The target was a peptidase inhibitor I78 family-domain-containing protein from Tuberaceae.

Target sequence: MSSNEERTFNRLLDEQRAQNNPASVNTASEAEWRTKLSGKKIIDGQAYSADTFSKRDLPEKHRVIPPGVVVTKDYHHDRLNVHVDEQGNTTHVTFG

Starting antibody Fv: VH: QVQLVQSGAEVKKPGASVKVSCKASGYTSTDSIMHWVRQAPGQGLEWMGRIDPSDGDTKYAPRLQDRVTMTRDTSTSTVYMELSSLRSEDTAVYYCARQFLWSLDYWGQGTTVTVSS VL: DVVMTQSPLSLPVTLGQPASISCKSSQSDDDDFSIYPLNWFQQRPGQSPRRLIYWLSKRASGVPDRFSGSGSGTDFTLKISRVEAEDVGVYYCMQLLDDVATFGQGTRLEIK

Co-folded model of the target and the binder:
């Protein structure tokens, strides 16, 4: 039947796996975001070059963490932490 | 060497308009949001609004939104702030300031606008 | 609508003594922002504001190490360990959230 029904079914399977193993879901999503942000400077405006990524295009639940910034110690499994250097270049990402 | 260079001082009468420019150099101007902040004599800093030069999107302080307009010219890396229906309380130094990750890291030299009868 | 409240508004200090300026944000703890993007600016007489402290506690380039910033929750502090004559001016805290910059009222530092 339609490819849309197949996508819906696969999405529901992934959601069931996430409920059973939240750490596994975070690892997969972390790798995807690492790929998207690798080598990118986080900017406040819209990105027009391959070397930049707009803060607006990050997931709703996120934080951008420059060096020496104090962050809350709470844990949110769906919050993307984007670590940057003093020039805004992405160094690594985590979920928490 | 980021620089923000503003247009020169202005003297205006009540009811007129003023347009202040801020030319950016030393960085890609469309990467960064530009803020406008003013300071009346002997007073504190008042945020007026900001513009994203990449798409022209703006946010204005509610007290000023009916009178302020911010625009940009990406070909000259310049942003503009226009304030209409001037009053004596609009006498101030007007600053542009560059946003970088929750901070305003570079400020223009300021533009004095004097509104007098 | 975030309000930043500074205290004191006027701060006379003896040369060589410490100074401390408080800044409080009205921002709620239930906001999903896990970082307070807190800044301190110095404005010397007749000059543009100059960034002193950004990202809560990081000193801007050229700022002497006698300046330090700290805080948690909604309460923030700028400290000057030993006030020098060149420190005369007005100090502003500022929080930048959702592309809106909110300044405190300013603290006027004078040598007494």
């Amino acid at each position: 039947m339609s490819s849309n029904e197949e996508r819906t079914f696969n999405r529901l399977l992934d959601e069931q796996r996430a409920q059973n193993n939240p750490a596994s879901v975070n690892t997969a999503s972390e790798a995807e975001w690492r790929t998207k942000l690798s080598g990118k400077k986080i900017i406040d405006g819209q990105a027009y070059s391959a070397d930049t990524f707009s803060k607006r295009d990050l997931p709703e639940k996120h934080r951008v963490i420059p060096p020496g910034v104090v962050v809350t110690k709470d844990y949110h499994h769906d919050r993307l932490n984007v670590h940057v250097d003093e020039q805004g270049n992405t160094t690594h990402v985590t979920f928490g | 060497q980021v620089q923000l260079v503003q247009s020169g001082a202005e003297v205006k009468k009540p009811g007129a308009s003023v347009k202040v420019s801020c030319k950016a150099s030393g960085y890609t101007s469309t990467d960064s949001i530009m803020h406008w902040v003013r300071q009346a004599p002997g007073q504190g800093l008042e945020w007026m609004g900001r513009i994203d030069p990449s798409d022209g999107d703006t946010k204005y302080a509610p007290r000023l939104q009916d009178r302020v307009t911010m625009t940009r010219d990406t070909s000259t890396s310049t942003v503009y702030m226009e304030l209409s229906s001037l009053r004596s309380e609009d006498t101030a130094v007007y600053y542009c300031a560059r946003q970088f990750l929750w901070s305003l890291d570079y400020w223009g030299q300021g533009t004095t606008v004097t509104v007098s009868s | 609508d975030v309000v930043m409240t500074q205290s004191p508004l006027s701060l006379p200090v003896t040369l060589g003594q410490p100074a401390s300026i408080s800044c409080k944000s009205s921002q709620s703890d239930d906001d999903d922002f896990s970082i307070y993007p807190l800044n301190w600016f110095q404005q010397r007489p007749g000059q543009s504001p100059r960034r002193l402290i950004y990202w809560l506690s990081k000193r801007a380039s050229g700022v002497p190490d006698r300046f330090s910033g700290s805080g948690s929750g909604t309460d923030f502090t700028l400290k000057i360990s030993r006030v020098e004559a060149e420190d005369v001016g007005v100090y502003y805290c500022m929080q930048l959230l959702d592309d809106v910059a909110t300044f405190g009222q300013g603290t006027r530092l004078e040598i007494k």

All structures and changes in binding described here were computed predictions, not laboratory measurements.

The first trial made the replacement heavy-chain Asp31→Leu (each chain is numbered sequentially). The aspartate lay against target Ile43, and its backbone hydrogen-bonded to those of target Asp44 and Gly45. The predicted effect on affinity was detrimental, and the starting design remained the baseline. The variant could not be placed reliably on the target, so a preference for a polar side chain here was only an inference.

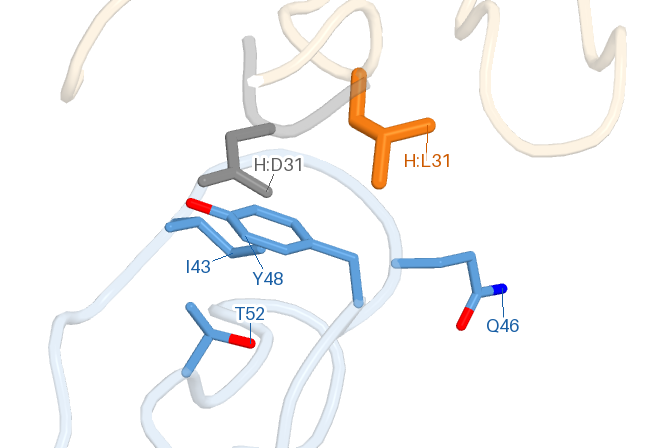
Heavy-chain Asp31→Leu, with the old side chain gray, the new one orange, and target Ile43, Gln46, Tyr48 and Thr52 blue. The close-ups each come from a single predicted structure, whose polar contacts are dashed; some don't hold up in repeat predictions, and the text doesn't count them.

Heavy-chain Gln99→Glu altered a residue that touched and hydrogen-bonded to target Asp44. The mutant was expected to bind less avidly than the baseline. Its binding geometry was uncertain, but exchanging the amide for a carboxylate probably removed a hydrogen-bond donor and set two negative charges side by side.

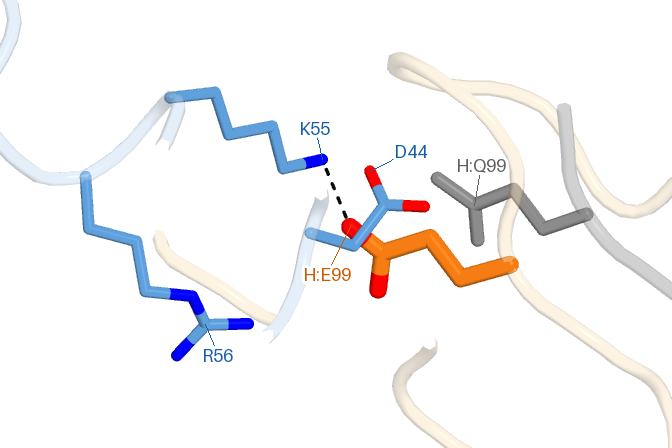
Heavy-chain Gln99→Glu with target Asp44, Lys55 and Arg56.

Heavy-chain Ser54→Leu replaced a serine that rested on target Gln46, hydrogen-bonded to that residue's backbone, and bonded through its own backbone to target Tyr48. With this replacement, modelled affinity fell sharply. No dependable complex emerged; leucine may have been too bulky for this close polar contact.

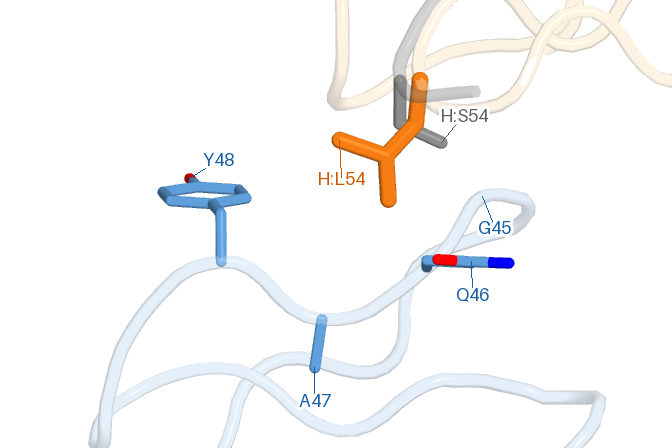
Heavy-chain Ser54→Leu with target Gly45, Gln46, Ala47 and Tyr48.

Light-chain Ser34→Thr added a methyl group to a residue that packed against target Arg63 and Thr72, hydrogen-bonding to the former and, backbone to backbone, to the latter. No appreciable effect on affinity was expected, and serine stayed. Threonine kept only the packing with Arg63, while heavy-chain Arg50 no longer lay near the similarly charged target Arg56, so loss and relief may have cancelled.

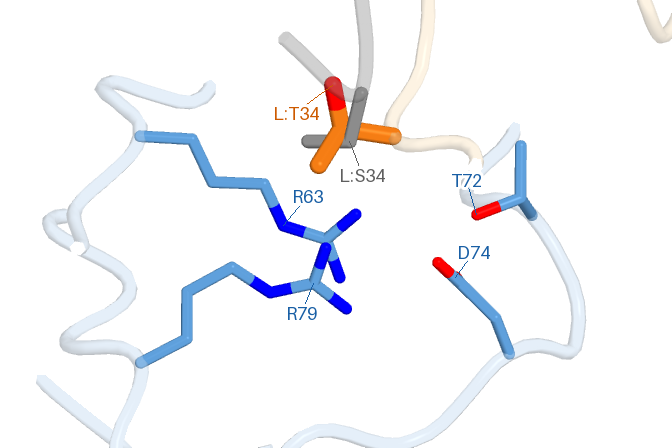
Light-chain Ser34→Thr with target Arg63, Thr72, Asp74 and Arg79.

Light-chain Ser34→Gly removed the same side chain from its place against target Arg63 and Thr72. The mutant was predicted to bind more avidly and became the baseline. Glycine gave up Arg63 but kept the backbone pairing with Thr72 and added further hydrogen bonding from its backbone to that residue. Its small size and flexibility probably eased the loop's approach.

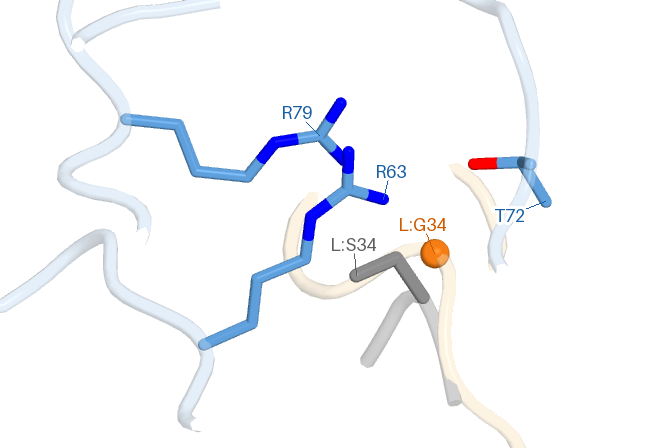
Light-chain Ser34→Gly with target Arg63, Thr72 and Arg79.

Heavy-chain Ser32→Tyr enlarged a residue that had no consistent contact with the target. Computed affinity stayed about where it was, and the replacement was not kept. Tyrosine hydrogen-bonded to target Lys41, and packing appeared between heavy-chain Trp102 and target Pro66 and between light-chain Lys58 and target Glu86. These gains were perhaps offset by the loss of hydrogen bonds from heavy-chain Asp31 and Ser54 to the backbones of target Asp44 and Gln46, respectively.

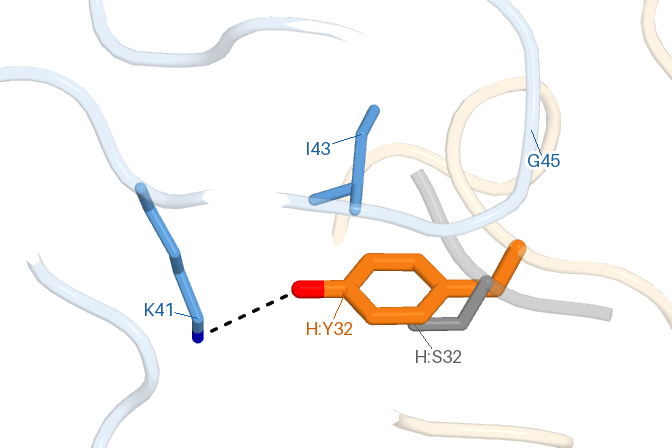
Heavy-chain Ser32→Tyr with target Lys41, Ile43 and Gly45.

Light-chain Gly34→Phe put an aromatic ring on the residue whose backbone bonded to target Thr72. The predicted effect on affinity was detrimental. Phenylalanine found no lasting partner, which suggested that its bulk kept the backbone from the target.

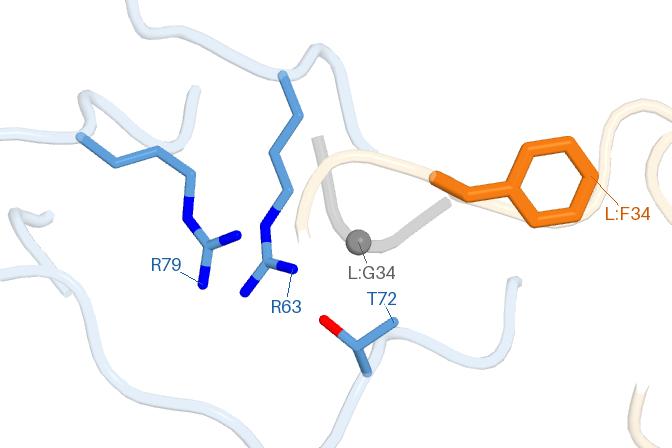
Light-chain Gly34→Phe with target Arg63, Thr72 and Arg79.

Heavy-chain Ser54→Glu changed the serine that hydrogen-bonded to target Gln46 and Tyr48. The mutant was expected to bind far less avidly than the baseline, and its position on the target was unresolved. Since hydrophobic leucine and charged glutamate fared alike, the likely cause was something they shared: greater size or the missing hydroxyl.

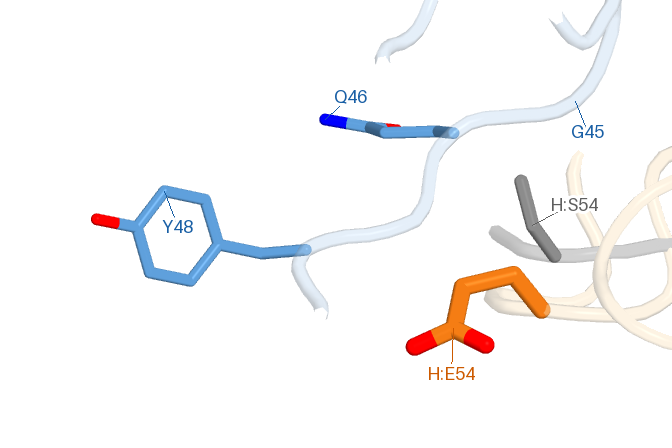
Heavy-chain Ser54→Glu with target Gly45, Gln46 and Tyr48.

Light-chain Gly34→Gln introduced a long polar side chain at the backbone contact with target Thr72. With glutamine, predicted affinity fell. The bonds to Thr72 disappeared, leaving only a glancing contact with target Arg63. As with phenylalanine, added bulk or lost flexibility seemed responsible.

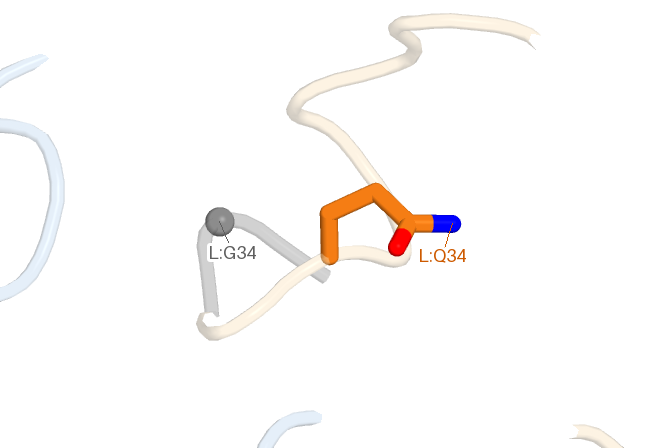
Light-chain Gly34→Gln, with the old binder superimposed on the new pose and no target residue near enough to draw.

Light-chain Phe33→Met and Ser57→Phe were tried together. Phe33 grazed target His62, Arg63 and Arg79, whereas Ser57 had no regular partner. The computed effect on affinity was strongly detrimental. Yet the Met33 backbone hydrogen-bonded to target Arg63, and Phe57 lay against target Val69. These contacts did not explain the loss, and neither replacement could be blamed alone.

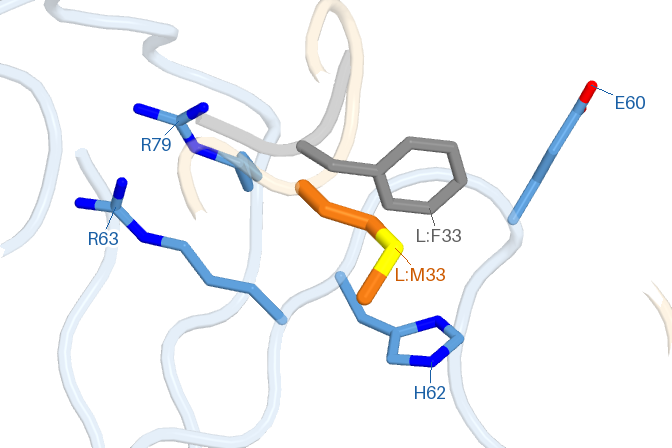
Light-chain Phe33→Met with target Glu60, His62, Arg63 and Arg79.

Heavy-chain Asp55→Tyr and Phe100→Ser were also paired. In the baseline, Asp55 hydrogen-bonded to target Gln46 and Phe100 rested on target Gln87. The mutant was predicted to bind far less avidly. Tyr55 packed against Gln46 without the hydrogen bond, Ser100 merely brushed target Asp44, and heavy-chain Ser54 lost its backbone bond to target Tyr48. Together these losses apparently outweighed a new salt bridge between heavy-chain Asp57 and target Arg56.

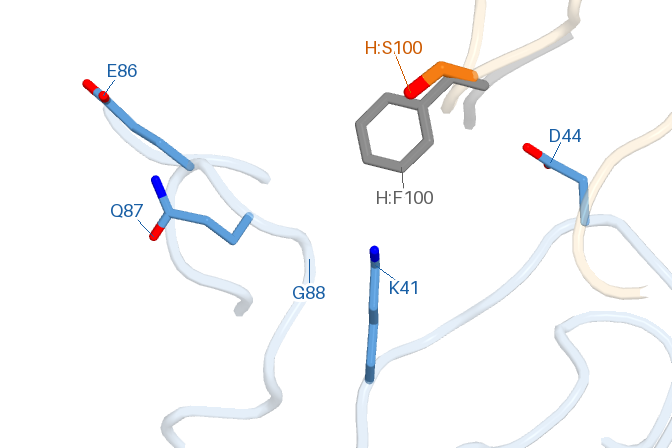
Heavy-chain Phe100→Ser with target Lys41, Asp44, Glu86, Gln87 and Gly88.

Heavy-chain Thr30→Phe changed a residue in marginal contact with target Gly45, Gln46 and Tyr48. With phenylalanine, modelled affinity dropped steeply. No trustworthy arrangement of the complex was obtained, but the ring may have crowded a surface that threonine just cleared.

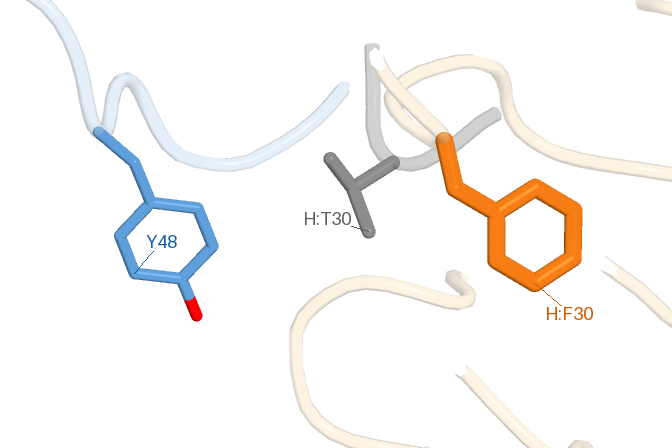
Heavy-chain Thr30→Phe with target Tyr48, the variant superimposed on the earlier design's pose.

Heavy-chain Leu101→Lys placed a charge where leucine lightly touched target Asp44, Val64, Val84 and Gly88. The expected effect on affinity was severely detrimental. The new contacts could not be established; plausibly, stripping water from a lysine near the valines cost more than any attraction to Asp44 repaid.

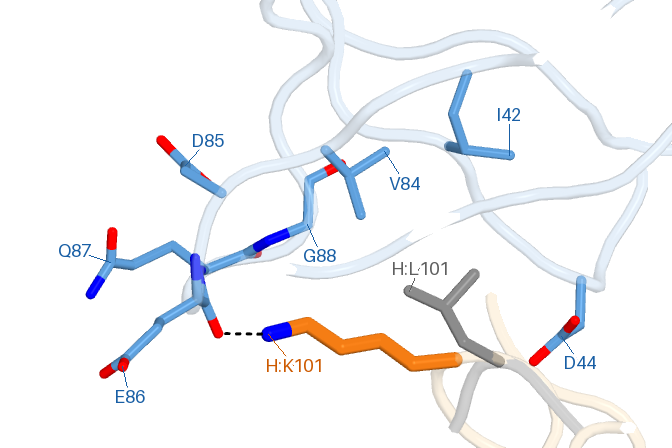
Heavy-chain Leu101→Lys with target Ile42, Asp44 and Val84 through Gly88.

Light-chain Asp29→Leu accompanied light-chain Ile35→Gly. Asp29 made no persistent contact, while Ile35 packed against target Arg63, Ile65 and Val71. The mutant was predicted to bind more avidly, and both replacements entered the baseline. Leu29 remained unengaged, and Gly35 scarcely reached Arg63. Elsewhere, heavy-chain Trp102 gained packing with target Pro66 and Val84, as did light-chain Phe33 with target Glu60, although backbone bonds from heavy-chain Ser54 to target Tyr48 and from light-chain Gly34 to target Thr72 were lost. The benefit probably came from a resettling of the interface, attributable to neither replacement separately.

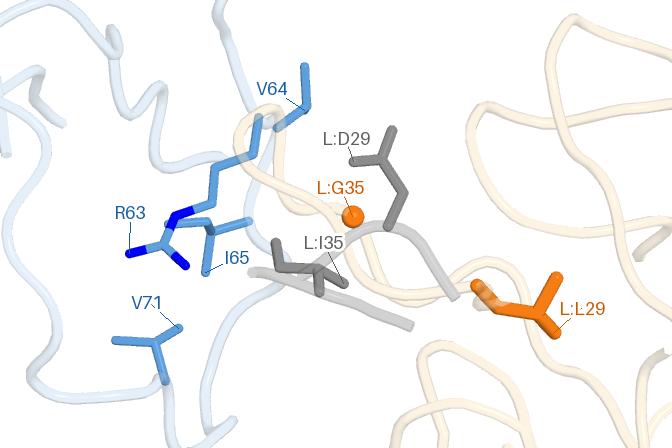
Light-chain Ile35→Gly and Asp29→Leu with target Arg63, Val64, Ile65 and Val71.

Heavy-chain Ser29→Phe altered another residue without a stable target contact. With this replacement, predicted affinity rose, and it was carried forward. Phenylalanine did not engage the target either, but light-chain Asp31 gained packing and a salt bridge with target Arg63, plus a hydrogen bond to target Thr72. The effect was presumably indirect, perhaps through loop shape; the contacts did not show how it reached the other chain.

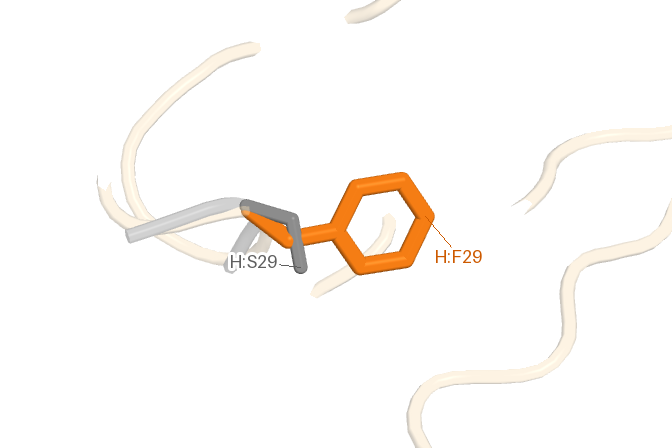
Heavy-chain Ser29→Phe, with no target residue near enough to draw.

Heavy-chain Trp102→Leu removed an indole that lay against target Val64, Pro66 and Val84 and hydrogen-bonded to the Val64 backbone. The computed effect on affinity was detrimental. Leucine held no steady contact. Heavy-chain Leu101 also lost its packing with target Ile42 and its backbone bond to target Asp44, and light-chain Asp31 its packing with target Arg63. Hydrophobicity alone seemed insufficient without tryptophan's broad face and hydrogen-bond donor.

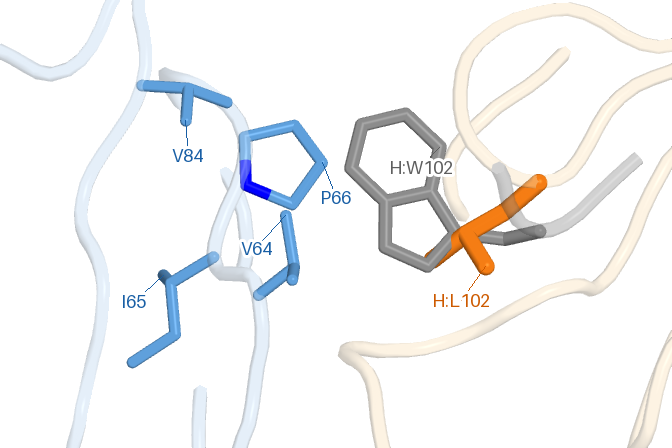
Heavy-chain Trp102→Leu with target Val64, Ile65, Pro66 and Val84.

Heavy-chain Asp31→Asn neutralized a residue that now formed a salt bridge with target Lys41, besides touching target Ile43 and pairing with the backbones of target Asp44 and Gly45. The mutant was expected to bind much as the baseline did, and aspartate was retained. Asparagine preserved everything except the salt bridge. Taken with the leucine result on an earlier baseline, this suggested that polarity mattered more than charge.

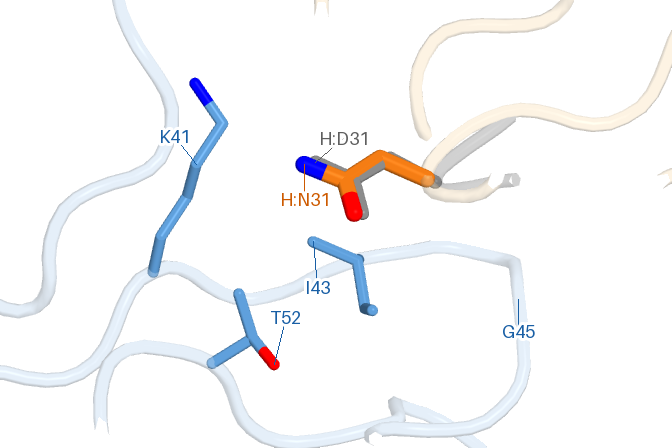
Heavy-chain Asp31→Asn with target Lys41, Ile43, Gly45 and Thr52.

The best design of the series combined heavy-chain Ser29→Phe with light-chain Asp29→Leu, Ser34→Gly and Ile35→Gly. It was predicted to bind far better than the starting design, and its interface was modelled with confidence.

Final sequence: VH: QVQLVQSGAEVKKPGASVKVSCKASGYTFTDSIMHWVRQAPGQGLEWMGRIDPSDGDTKYAPRLQDRVTMTRDTSTSTVYMELSSLRSEDTAVYYCARQFLWSLDYWGQGTTVTVSS VL: DVVMTQSPLSLPVTLGQPASISCKSSQSLDDDFGGYPLNWFQQRPGQSPRRLIYWLSKRASGVPDRFSGSGSGTDFTLKISRVEAEDVGVYYCMQLLDDVATFGQGTRLEIK

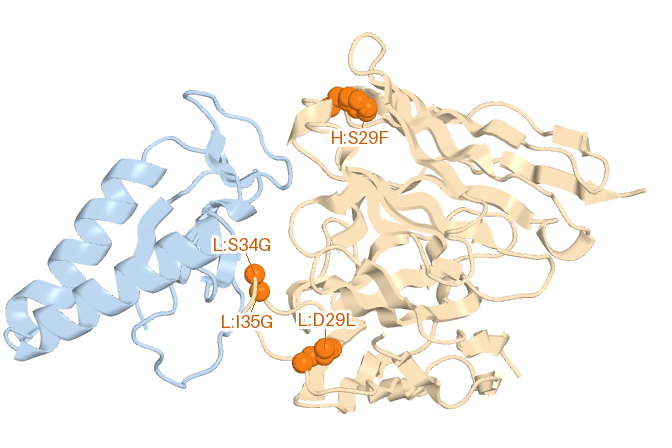
The whole final complex, with the target pale blue, the binder pale orange, and side chains that differ from the start as orange spheres.

Along target Lys41 to Gln46, the predictions favored compact, mostly polar heavy-chain contacts: aspartate or asparagine at 31, serine at 54, and neutral glutamine at 99 beside target Asp44. The hydrophobic surface of target Ile42, Val64, Pro66 and Val84 was best served by heavy-chain Leu101 and Trp102. Phenylalanine was preferred to serine at heavy-chain 29, apparently for indirect reasons.

In the light chain, the predictions favored glycine at 34, which finally paired with the backbones of target His62 and Val64, and glycine at 35, tested only alongside Leu29. Acidic light-chain Asp31 and Asp32 met the basic patch of target Arg63 and Arg79, light-chain Trp55 covered target Pro66, Val69 and Val71, and light-chain Lys58 formed a salt bridge with target Glu86, although these binder positions were never varied.

The predictions disfavored bulky side chains at heavy-chain 30 and 54 and light-chain 34, leucine at heavy-chain 31 or 102, an acid at heavy-chain 99 and lysine at heavy-chain 101. They also disfavored the paired replacements that removed light-chain Phe33 or heavy-chain Phe100. Overall, they favored loops that could lie close against the target's backbone, supported by tryptophans on its hydrophobic surface.